# Mutations in a minibinder against tyrosine recombinase XerS

The target is tyrosine recombinase XerS from Bacillaceae.

Target sequence: MASPREEQLMNVRIEGLLKEMPFYVVEFVRAKLRAGLSPATLLDYLYDYLNFFHWLRKEGIVHMDDNVSIPFTILAELRKKDIEYYIDHLQGESIEVRAGVWKKRSDARVTRVIQSLKSLFRYLTEETEDETGECYFDRNVMAKIKTIKSKETKRHRARRISSAILNESEISEFINFMKWEYEHTLTPRRKAMYLRNKERDIAIISLMLGSGTRVGEIAGITLMDIDVKKNQIDVNRKGGKTDSIHVLPSSMQDLEVYLAIRKQRYGATDKDVYVFLSKYKGQAQPLSIRAIQNNINEYTSAFTSGKSLSPHKMRHSFATDWLRNGGSLVLLREQLGHSSIETTSLYTNLSDTDSQRIMESIDINRTGSDIEE

Starting binder: SEELEELEDAYELAKDRNQMKQRELEDNEENTEDKGSEEYKAEQLDLQLKIAGYAGNMEEYQDLIAEFD

Structure prediction before any mutation:
């Protein structure tokens, strides 16, 4: 059962990380789970805290052999400059994301780290209670740290995107916009509606940009079509043919985040075989092609500040990344199901390993250091 | 209708251009001895991008044409 297994794997990973955390982080995670924060968000936060505590120890700010022993009084005593130095470190560090490939963290990734630290410090200064009835400490250094959103003007972004397909940095910006920015542009009512479907809609967009799938293919994917270990899915093409295609590792990860909450959030049973669901009159239903198209139009329009991008432009963006990363035209034909590409390569030794290498290259160029470990 | 005829014409033009670029790709592969040169690699990429672009346009026009049925 893929859905219950995916939920179990995420929970096991959270529990493993908590064994390396001080007690007040364990309390924070449990409190945020009760308050409805998604496990995927908490997992991201836990990696941020792991890196932060490691940095504190490495820099000599903390003289402990492990993170578990770090008292919260250390956090109470951090200066604004200590946090600014950590942010400078995050921005300046080159991360090896795969053998021999080095990237700096995106501004979106640094912003997310700042947000996770703000959440922890807010909890420790406002929501905790010691033996005397007081919060663990009062001084919230993170309140002095401004979240500086990456500020390409809306006009510049719209001009850059409306003239062409998305390049690899624009794809990363769009996915991060959906993860971290879009909800803040919405009224409270619209934000609540978005958050119910956030993981699903991110998974759909990420899958389209990470495999080149058509909207109709997305709507038709079943749970049996997904092979997480191989980063592959089976899709039904026009004419009834089924093809096995590759998916970017980061796009498969975004899909797994949705799969972990799919059954509970949408009230699905084992009879609900389609991956992407909506909830209608309390019951899980397959998400319609029209709903997917409408969502794509809404999200791309919000990202470009007024001009939607078609599914064909997203598919073309994937094709361009494939070719620019040295992918063969013949394998792209198989990946996209383009029967109109009839040219055969003089080299017949192309393989799934070649496709996997190209997909890893695309993913590295789009996400940079956003995928750590 | 006039709109349908324009789409069918656009499809046929994209198809002709796609086929022409595929022949150019094959010719460049057959006629180039040093396939490691940056000039060859740049020409191959340019042709491949055009082939994929025209194929994508053909696909889009087919979808729009199908909506008239």
């Amino acid at each position: 059962m893929a859905s219950p297994r995916e939920e179990q794997l995420m929970n096991v990973r959270i529990e493993g990380l908590l064994k390396e955390m001080p007690f007040y982080v364990v309390e924070f995670v449990r409190a945020k789970l009760r308050a409805g924060l998604s496990p995927a968000t908490l997992l991201d936060y836990l990696y941020d805290y792991l890196n932060f505590f490691h940095w504190l120890r490495k820099e000599g700010i903390v003289h402990m052999d492990d993170n578990v022993s770090i008292p919260f009084t250390i956090l109470a005593e951090l200066r604004k400059k200590d946090i600014e130095y950590y942010i400078d470190h995050l921005q300046g560090e080159s991360i090896e994301v795969r053998a021999g490939v080095w990237k700096k963290r995106s501004d979106a990734r640094v912003t997310r780290v700042i947000q996770s630290l703000k959440s922890l410090f807010r909890y420790l200064t406002e929501e905790t209670e010691d033996e005397t009835g007081e919060c663990y400490f009062d001084r919230n250094v993170m309140a002095k740290i401004k979240t500086i959103k990456s500020k390409e003007t809306k006009r510049h972004r719209a001009r850059r995107i409306s003239s062409a397909i998305l390049n690899e940095s624009e794809i990363s910006e769009f996915i991060n916009f959906m993860k971290w920015e879009y909800e803040h542009t919405l009224t409270p009512r619209r934000k609540a509606m978005y958050l119910r479907n956030k993981e699903r809609d991110i998974a759909i967009i990420s899958l389209m940009l990470g495999s080149g799938t058509r909207v109709g293919e997305i709507a038709g994917i079943t749970l049996m079509d997904i092979d997480v270990k191989k980063n592959q899915i089976d899709v039904n093409r026009k004419g009834g043919k089924t093809d096995s295609i590759h998916v970017l590792p980061s796009s498969m990860q975004d899909l797994e985040v949705y799969l972990a909450i799919r059954k509970q959030r949408y009230g699905a049973t084992d009879k609900d075989v389609y991956v992407f669901l909506s909830k209608y009159k309390g019951q899980a239903q397959p998400l319609s092609i029209r709903a997917i198209q409408n969502n794509i139009n809404e999200y791309t329009s919000a990202f470009t500040s007024g001009k939607s991008l078609s599914p064909h432009k997203m598919r073309h963006s994937f094709a361009t990344d494939w070719l620019r990363n040295g992918g063969s035209l013949v394998l792209l034909r198989e990946q996209l199901g383009h029967s109109s590409i009839e040219t055969t390569s003089l080299y017949t030794n192309l393989s799934d390993t070649d496709s996997q290498r190209i997909m890893e290259s695309i993913d590295i160029n789009r996400t940079g250091s956003d995928i750590e470990e | 209708s006039e709109e349908l005829e324009e789409l069918e014409d656009a499809y046929e033009l994209a198809k002709d251009r796609n086929q022409m670029k595929q022949r150019e790709l094959e010719d460049n592969e057959e006629n180039t001895e040093d396939k490691g040169s940056e000039e060859y690699k740049a020409e191959q990429l340019d042709l491949q991008l055009k082939i994929a672009g025209y194929a994508g346009n053909m696909e889009e026009y087919q979808d729009l044409i199908a909506e008239f049925d």

All structures are computed models, and the binding outcomes drawn from them are predicted rather than measured.

## The C-terminal half of helix 2

The sequence containing L64E is predicted to bind more tightly than the starting design. Binder Leu64 has no stable partner, whereas Glu64 forms a salt bridge with target Arg159, a charge pairing that may explain the gain. The binder shifts, and its Asn18 hydrogen-bonds to the side chain of target Ser340 instead of the backbone. L64E is carried forward.

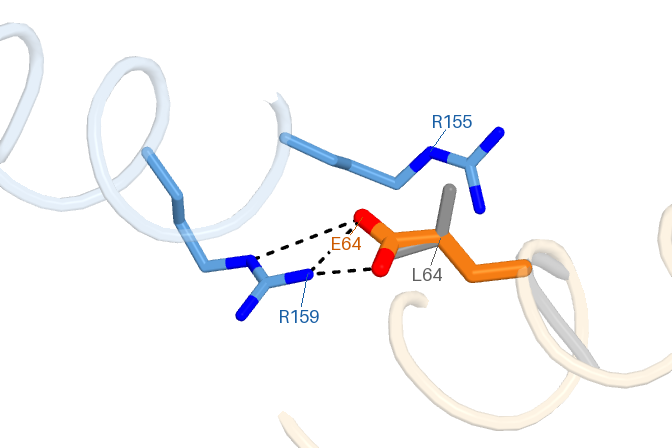
L64E beside target Arg155 and Arg159, with the old side chain in gray, the new one in orange and target residues in blue. Throughout, dashed lines are the polar contacts of just the one model drawn; the text goes by what most predictions agree on, which may be fewer bonds.

With D63W, the binder likely ranks far below the best design so far. Binder Asp63 forms a salt bridge with target Arg214, while the tryptophan variant cannot be placed reliably. A bulky, neutral ring probably suits this basic patch poorly, and Asp63 stays.

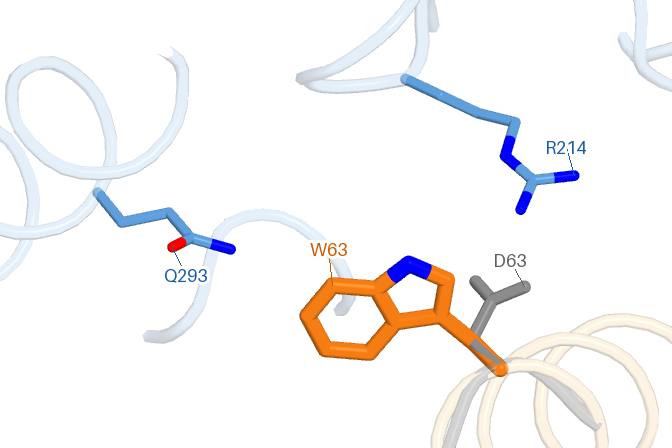
D63W overlaid on the earlier pose, with target Arg214 and Gln293.

Swapping in G56H is expected to give a weaker binder. The backbone of binder Gly56 hydrogen-bonds to target His312; His56 instead rests against His312 and His316 in an altered pose. The ring may hold the helix away from these target histidines, and glycine is retained.

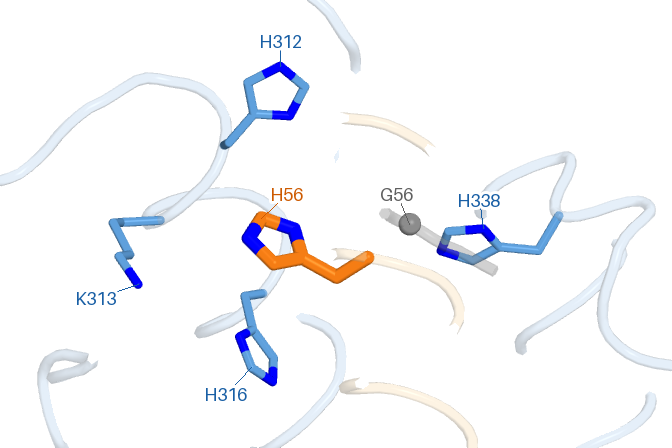
G56H with target His312, Lys313, His316 and His338.

In the E60K variant, interaction with the target is predicted to be disfavored. Either side chain lies against target His312, but lysine loses the salt bridge from binder Glu60 to target Arg159. A positive charge near that arginine is the likely cost, so Glu60 stays.

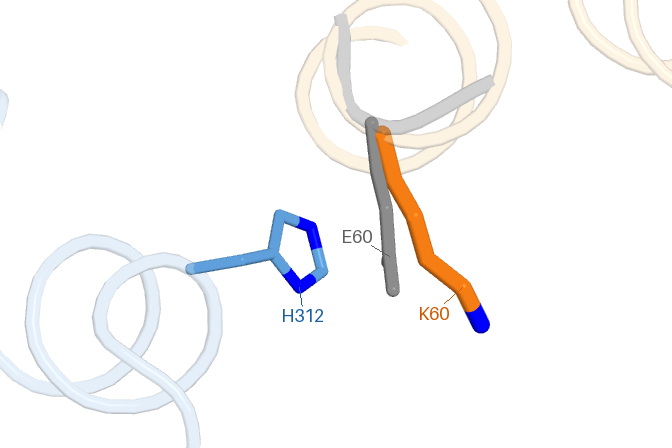
E60K beside target His312.

## Positions along both helices

Incorporating E26R+Q48M is predicted to boost affinity. On helix 1, Glu26 only grazes target Thr343 and Thr344, whereas Arg26 forms a salt bridge with Glu342 and contacts Ser345. On helix 2, Met48 meets target Leu323 and Leu329 as Gln48 does, but offers them a more hydrophobic surface. The pose adjusts, and binder Gln22 loses its hydrogen bond to the Thr343 backbone. Either mutation could supply the gain, and both are carried forward.

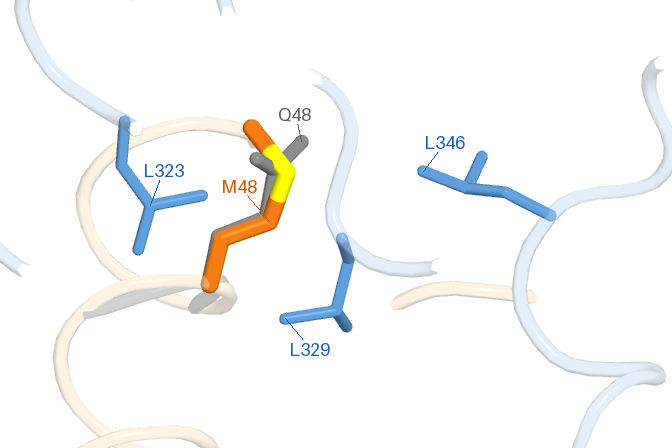
Q48M with target Leu323, Leu329 and Leu346.

The sequence containing K15Y is modeled to bind with roughly unchanged tightness. Neither residue at this helix 1 position holds a lasting contact here, although the binder moves and its Leu45 leaves target Arg324. The mutation is not kept.

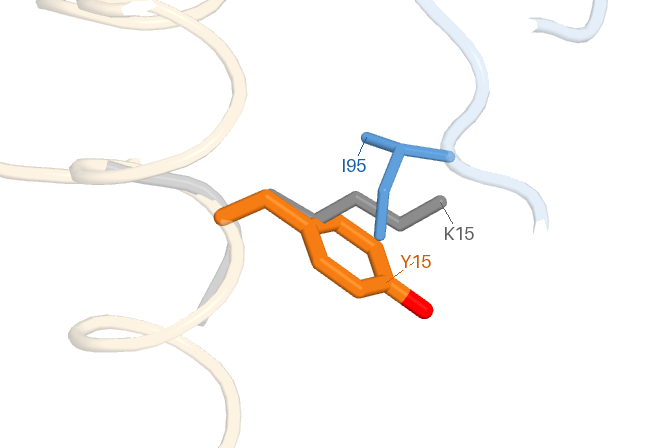
K15Y with target Ile95.

With E29T+G56S, the binder likely ranks alongside the best design so far. Binder Glu29 brushes target Ser345 and Leu346, while Thr29 settles against Leu346. Binder Gly56 now only skims target His316 and His338, while Ser56 packs against His316.

As the pose shifts, binder Glu60 gains a salt bridge to target Lys313, but binder Arg26, Leu45 and Asp63 lose their contacts with Glu342, Arg324 and Lys238, respectively. Gains and losses may cancel, and neither mutation is adopted.

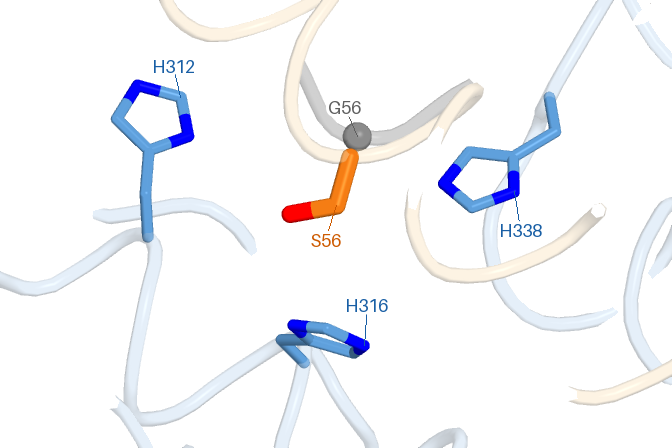
G56S with target His312, His316 and His338.

Swapping in I51V is expected to leave an about equally good binder. Despite a change in pose, valine on helix 2 contacts target Leu329 and Ile341 just as isoleucine does. A slightly smaller aliphatic group apparently suffices, but Ile51 stays.

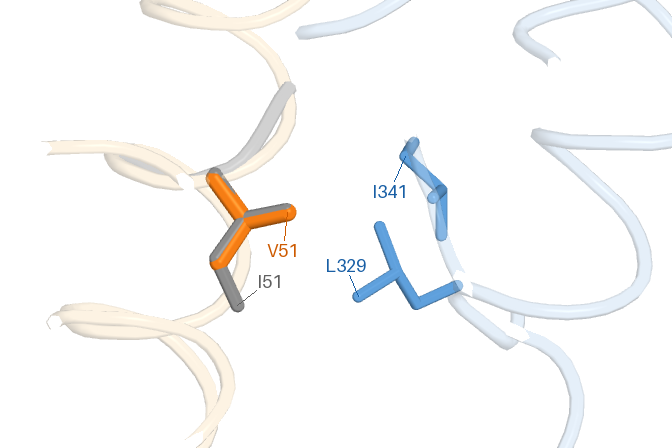
I51V with target Leu329 and Ile341.

In the E59Y+Y61E variant, interaction is predicted to be strongly disfavored. Binder Glu59 forms salt bridges with target Arg214 and Arg315, and both touches and hydrogen-bonds to His338; binder Tyr61 has no regular partner. The variant yields no dependable pose. Losing the acid at 59 is a plausible cause, though the mutations are not separated here, and both are dropped.

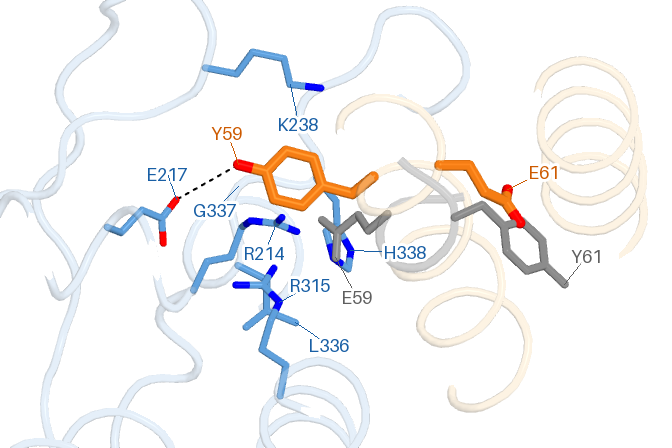
E59Y+Y61E with target residues including Arg214, Arg315 and His338.

Incorporating N18S+E64L is predicted to reduce affinity. Binder Asn18 hydrogen-bonds to target Ser340, which the shorter Ser18 scarcely reaches in the shifted pose. E64L undoes an earlier gain, yet neither Glu64 nor Leu64 has a steady partner at this stage, so contacts do not explain its share. Both mutations are discarded.

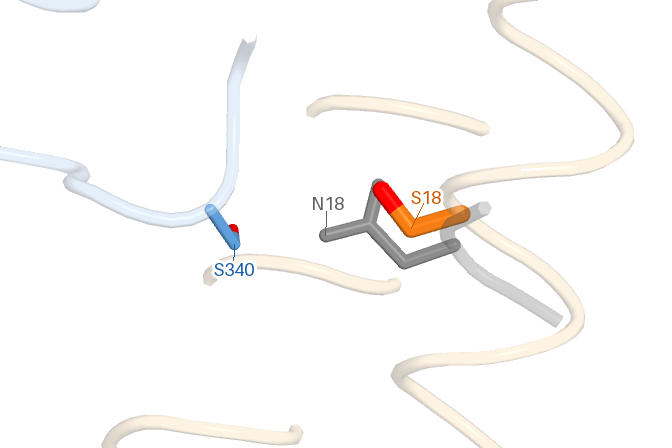
N18S beside target Ser340.

## The N-terminal half of helix 1

The sequence containing E8I is predicted to bind about as tightly as the best design so far. The pose changes, but neither Glu8 nor Ile8 engages the target consistently, which may explain the indifference. Glu8 remains.

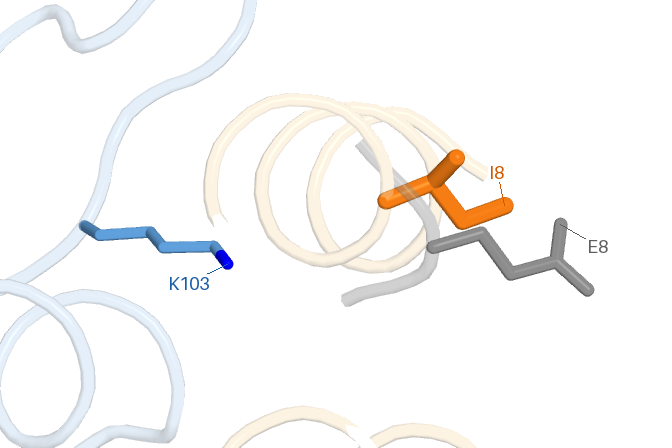
E8I with target Lys103.

With L13D, the binder likely ranks above the best design so far. Leu13 makes no persistent contact, and Asp13 only lightly touches target Ser106 and Ala108. However, the binder repositions: its Glu5 meets target Arg98 and its Asp9 forms salt bridges with Arg98 and Lys103, while its Arg26 parts from Glu342. The benefit may therefore be indirect, with a more acidic helix settling against a basic surface. L13D is carried forward.

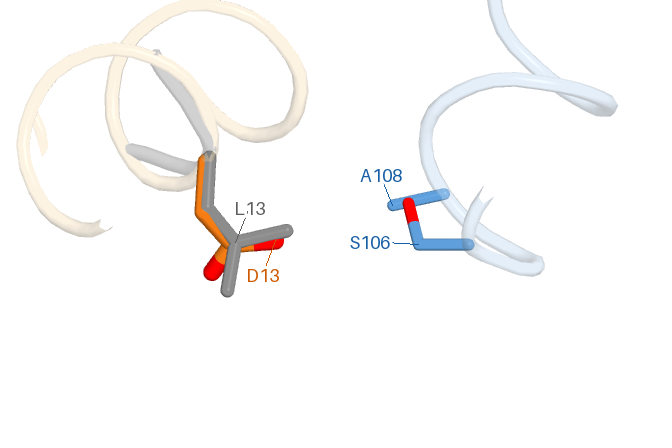
L13D with target Ser106 and Ala108.

## The middle stretches of the helices

Swapping in K15I+I51W is expected to give a much weaker binder. Binder Lys15 now forms a salt bridge with target Asp44, which isoleucine cannot replace. Trp51 keeps the contact with target Leu329 but meets Arg333 instead of Ile341, suggesting that the ring is too large for the original site.

In the new pose, binder Glu5 and Asp9 lose target Arg98, and binder Asp16 loses Arg109. Added contacts from binder Leu49, Glu59 and Glu60 to target Arg324, His338 and Lys313 apparently do not compensate. Either mutation could be responsible, and neither is kept.

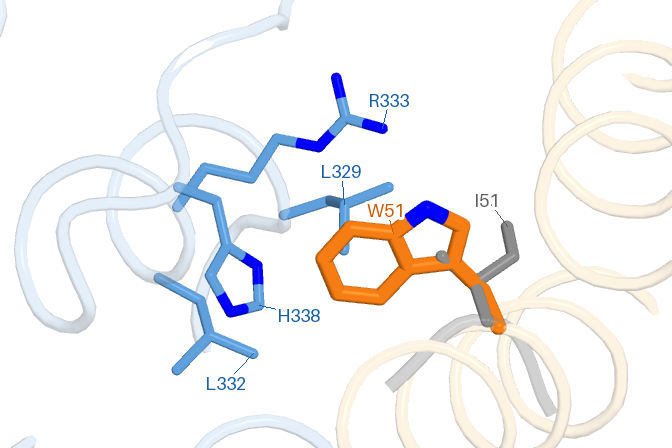
I51W with target Leu329, Leu332, Arg333 and His338.

In the E59S variant, interaction is predicted to be disfavored. Binder Glu59 lies against target Arg214 and His312 and pairs its charge with Arg214 and Arg315. Serine offers only a hydrogen bond to Arg214, and binder Asp63 loses its hydrogen bond to His312. This single mutation suggests that glutamate's charge and reach matter, and Glu59 stays.

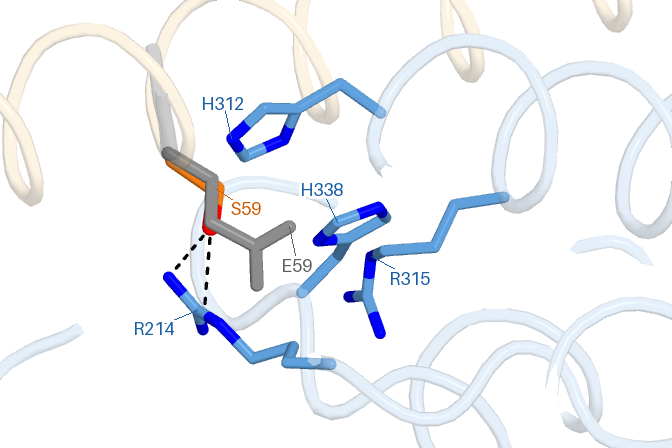
E59S with target Arg214, His312, Arg315 and His338.

Incorporating N18L is not expected to alter affinity appreciably. Leucine replaces the hydrogen bond to target Ser340 with packing against it, so that bond seems dispensable. Binder Arg26 regains target Glu342, while binder Asp9 and Arg17 lose Arg98 and Ala108, respectively. Asn18 is retained.

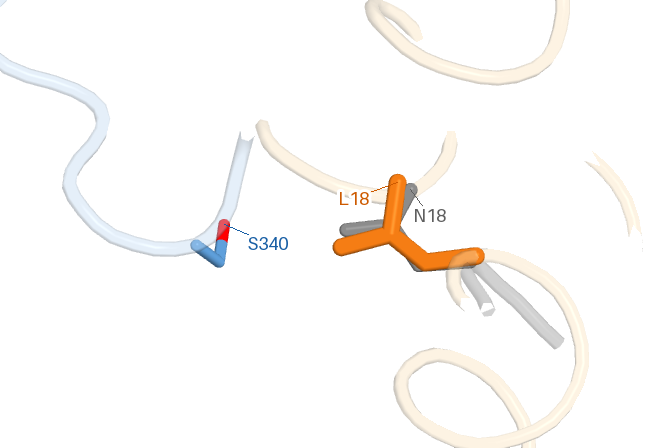
N18L beside target Ser340.

The sequence containing L25K is predicted to bind far more loosely. Binder Leu25 makes only glancing contact with target Leu329, and the variant has no trustworthy pose. So slight a contact does not explain the loss, though lysine may disturb the binder's own packing or repel nearby basic target residues. Leu25 stays.

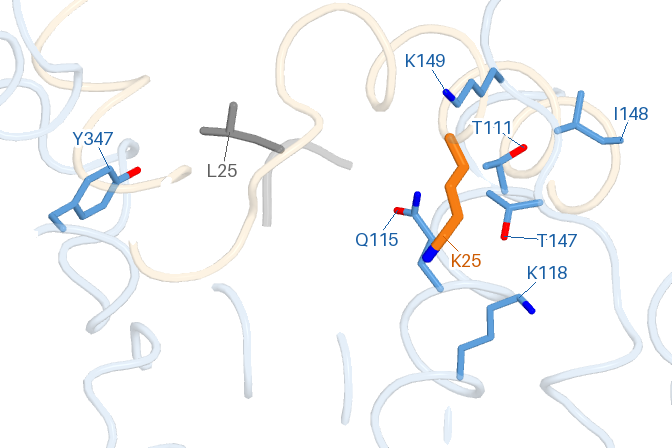
L25K overlaid on the earlier pose, with target residues including Gln115, Lys118, Lys149 and Tyr347.

## The whole interface

The best design overall carries L13D+E26R+Q48M+L64E. It has a confidently modeled interface and is predicted to bind far better than the starting design.

Final binder: SEELEELEDAYEDAKDRNQMKQRELRDNEENTEDKGSEEYKAEQLDLMLKIAGYAGNMEEYQDEIAEFD

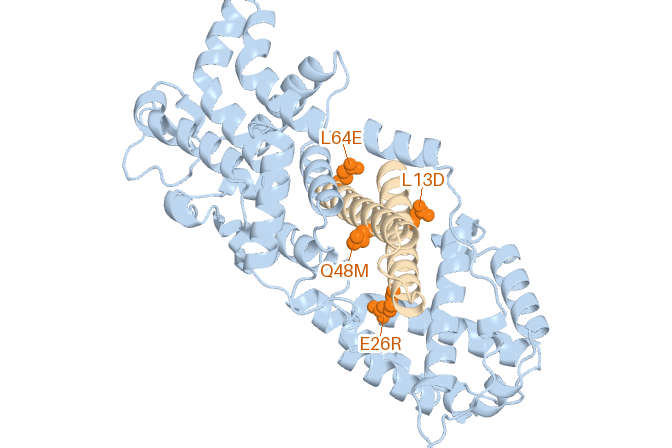
The final complex, with the target in pale blue, the binder in pale orange and the side chains changed from the start as orange spheres.

The predictions favor acidic side chains facing the target's basic patches. On helix 1, Glu5, Asp9, Glu12 and Asp16 engage target Arg98, Lys103, Arg109 and Arg112, with aspartate preferred to leucine at nearby position 13. On helix 2, Glu59 pairs with target Arg214 and Arg315, Asp63 pairs with Lys238, and Glu60 rests on His312. Glutamate is also preferred to leucine at 64, although its salt bridge does not persist.

Elsewhere, the models favor aliphatic side chains or methionine: binder Leu45, Met48, Leu49, Ile51 and Ala55 cover the surface around target Leu323, Leu329 and Ile341. Binder Gln22 supplies hydrogen bonds to the target backbone at Ser340 and Glu342. Valine is tolerated at 51, as is leucine at 18.

The predictions argue against removing or reversing the negative charge at 59 or 60, placing a bulky ring at 56 or 63, and replacing Leu25 with lysine. They also disfavor tryptophan at 51 combined with isoleucine at 15.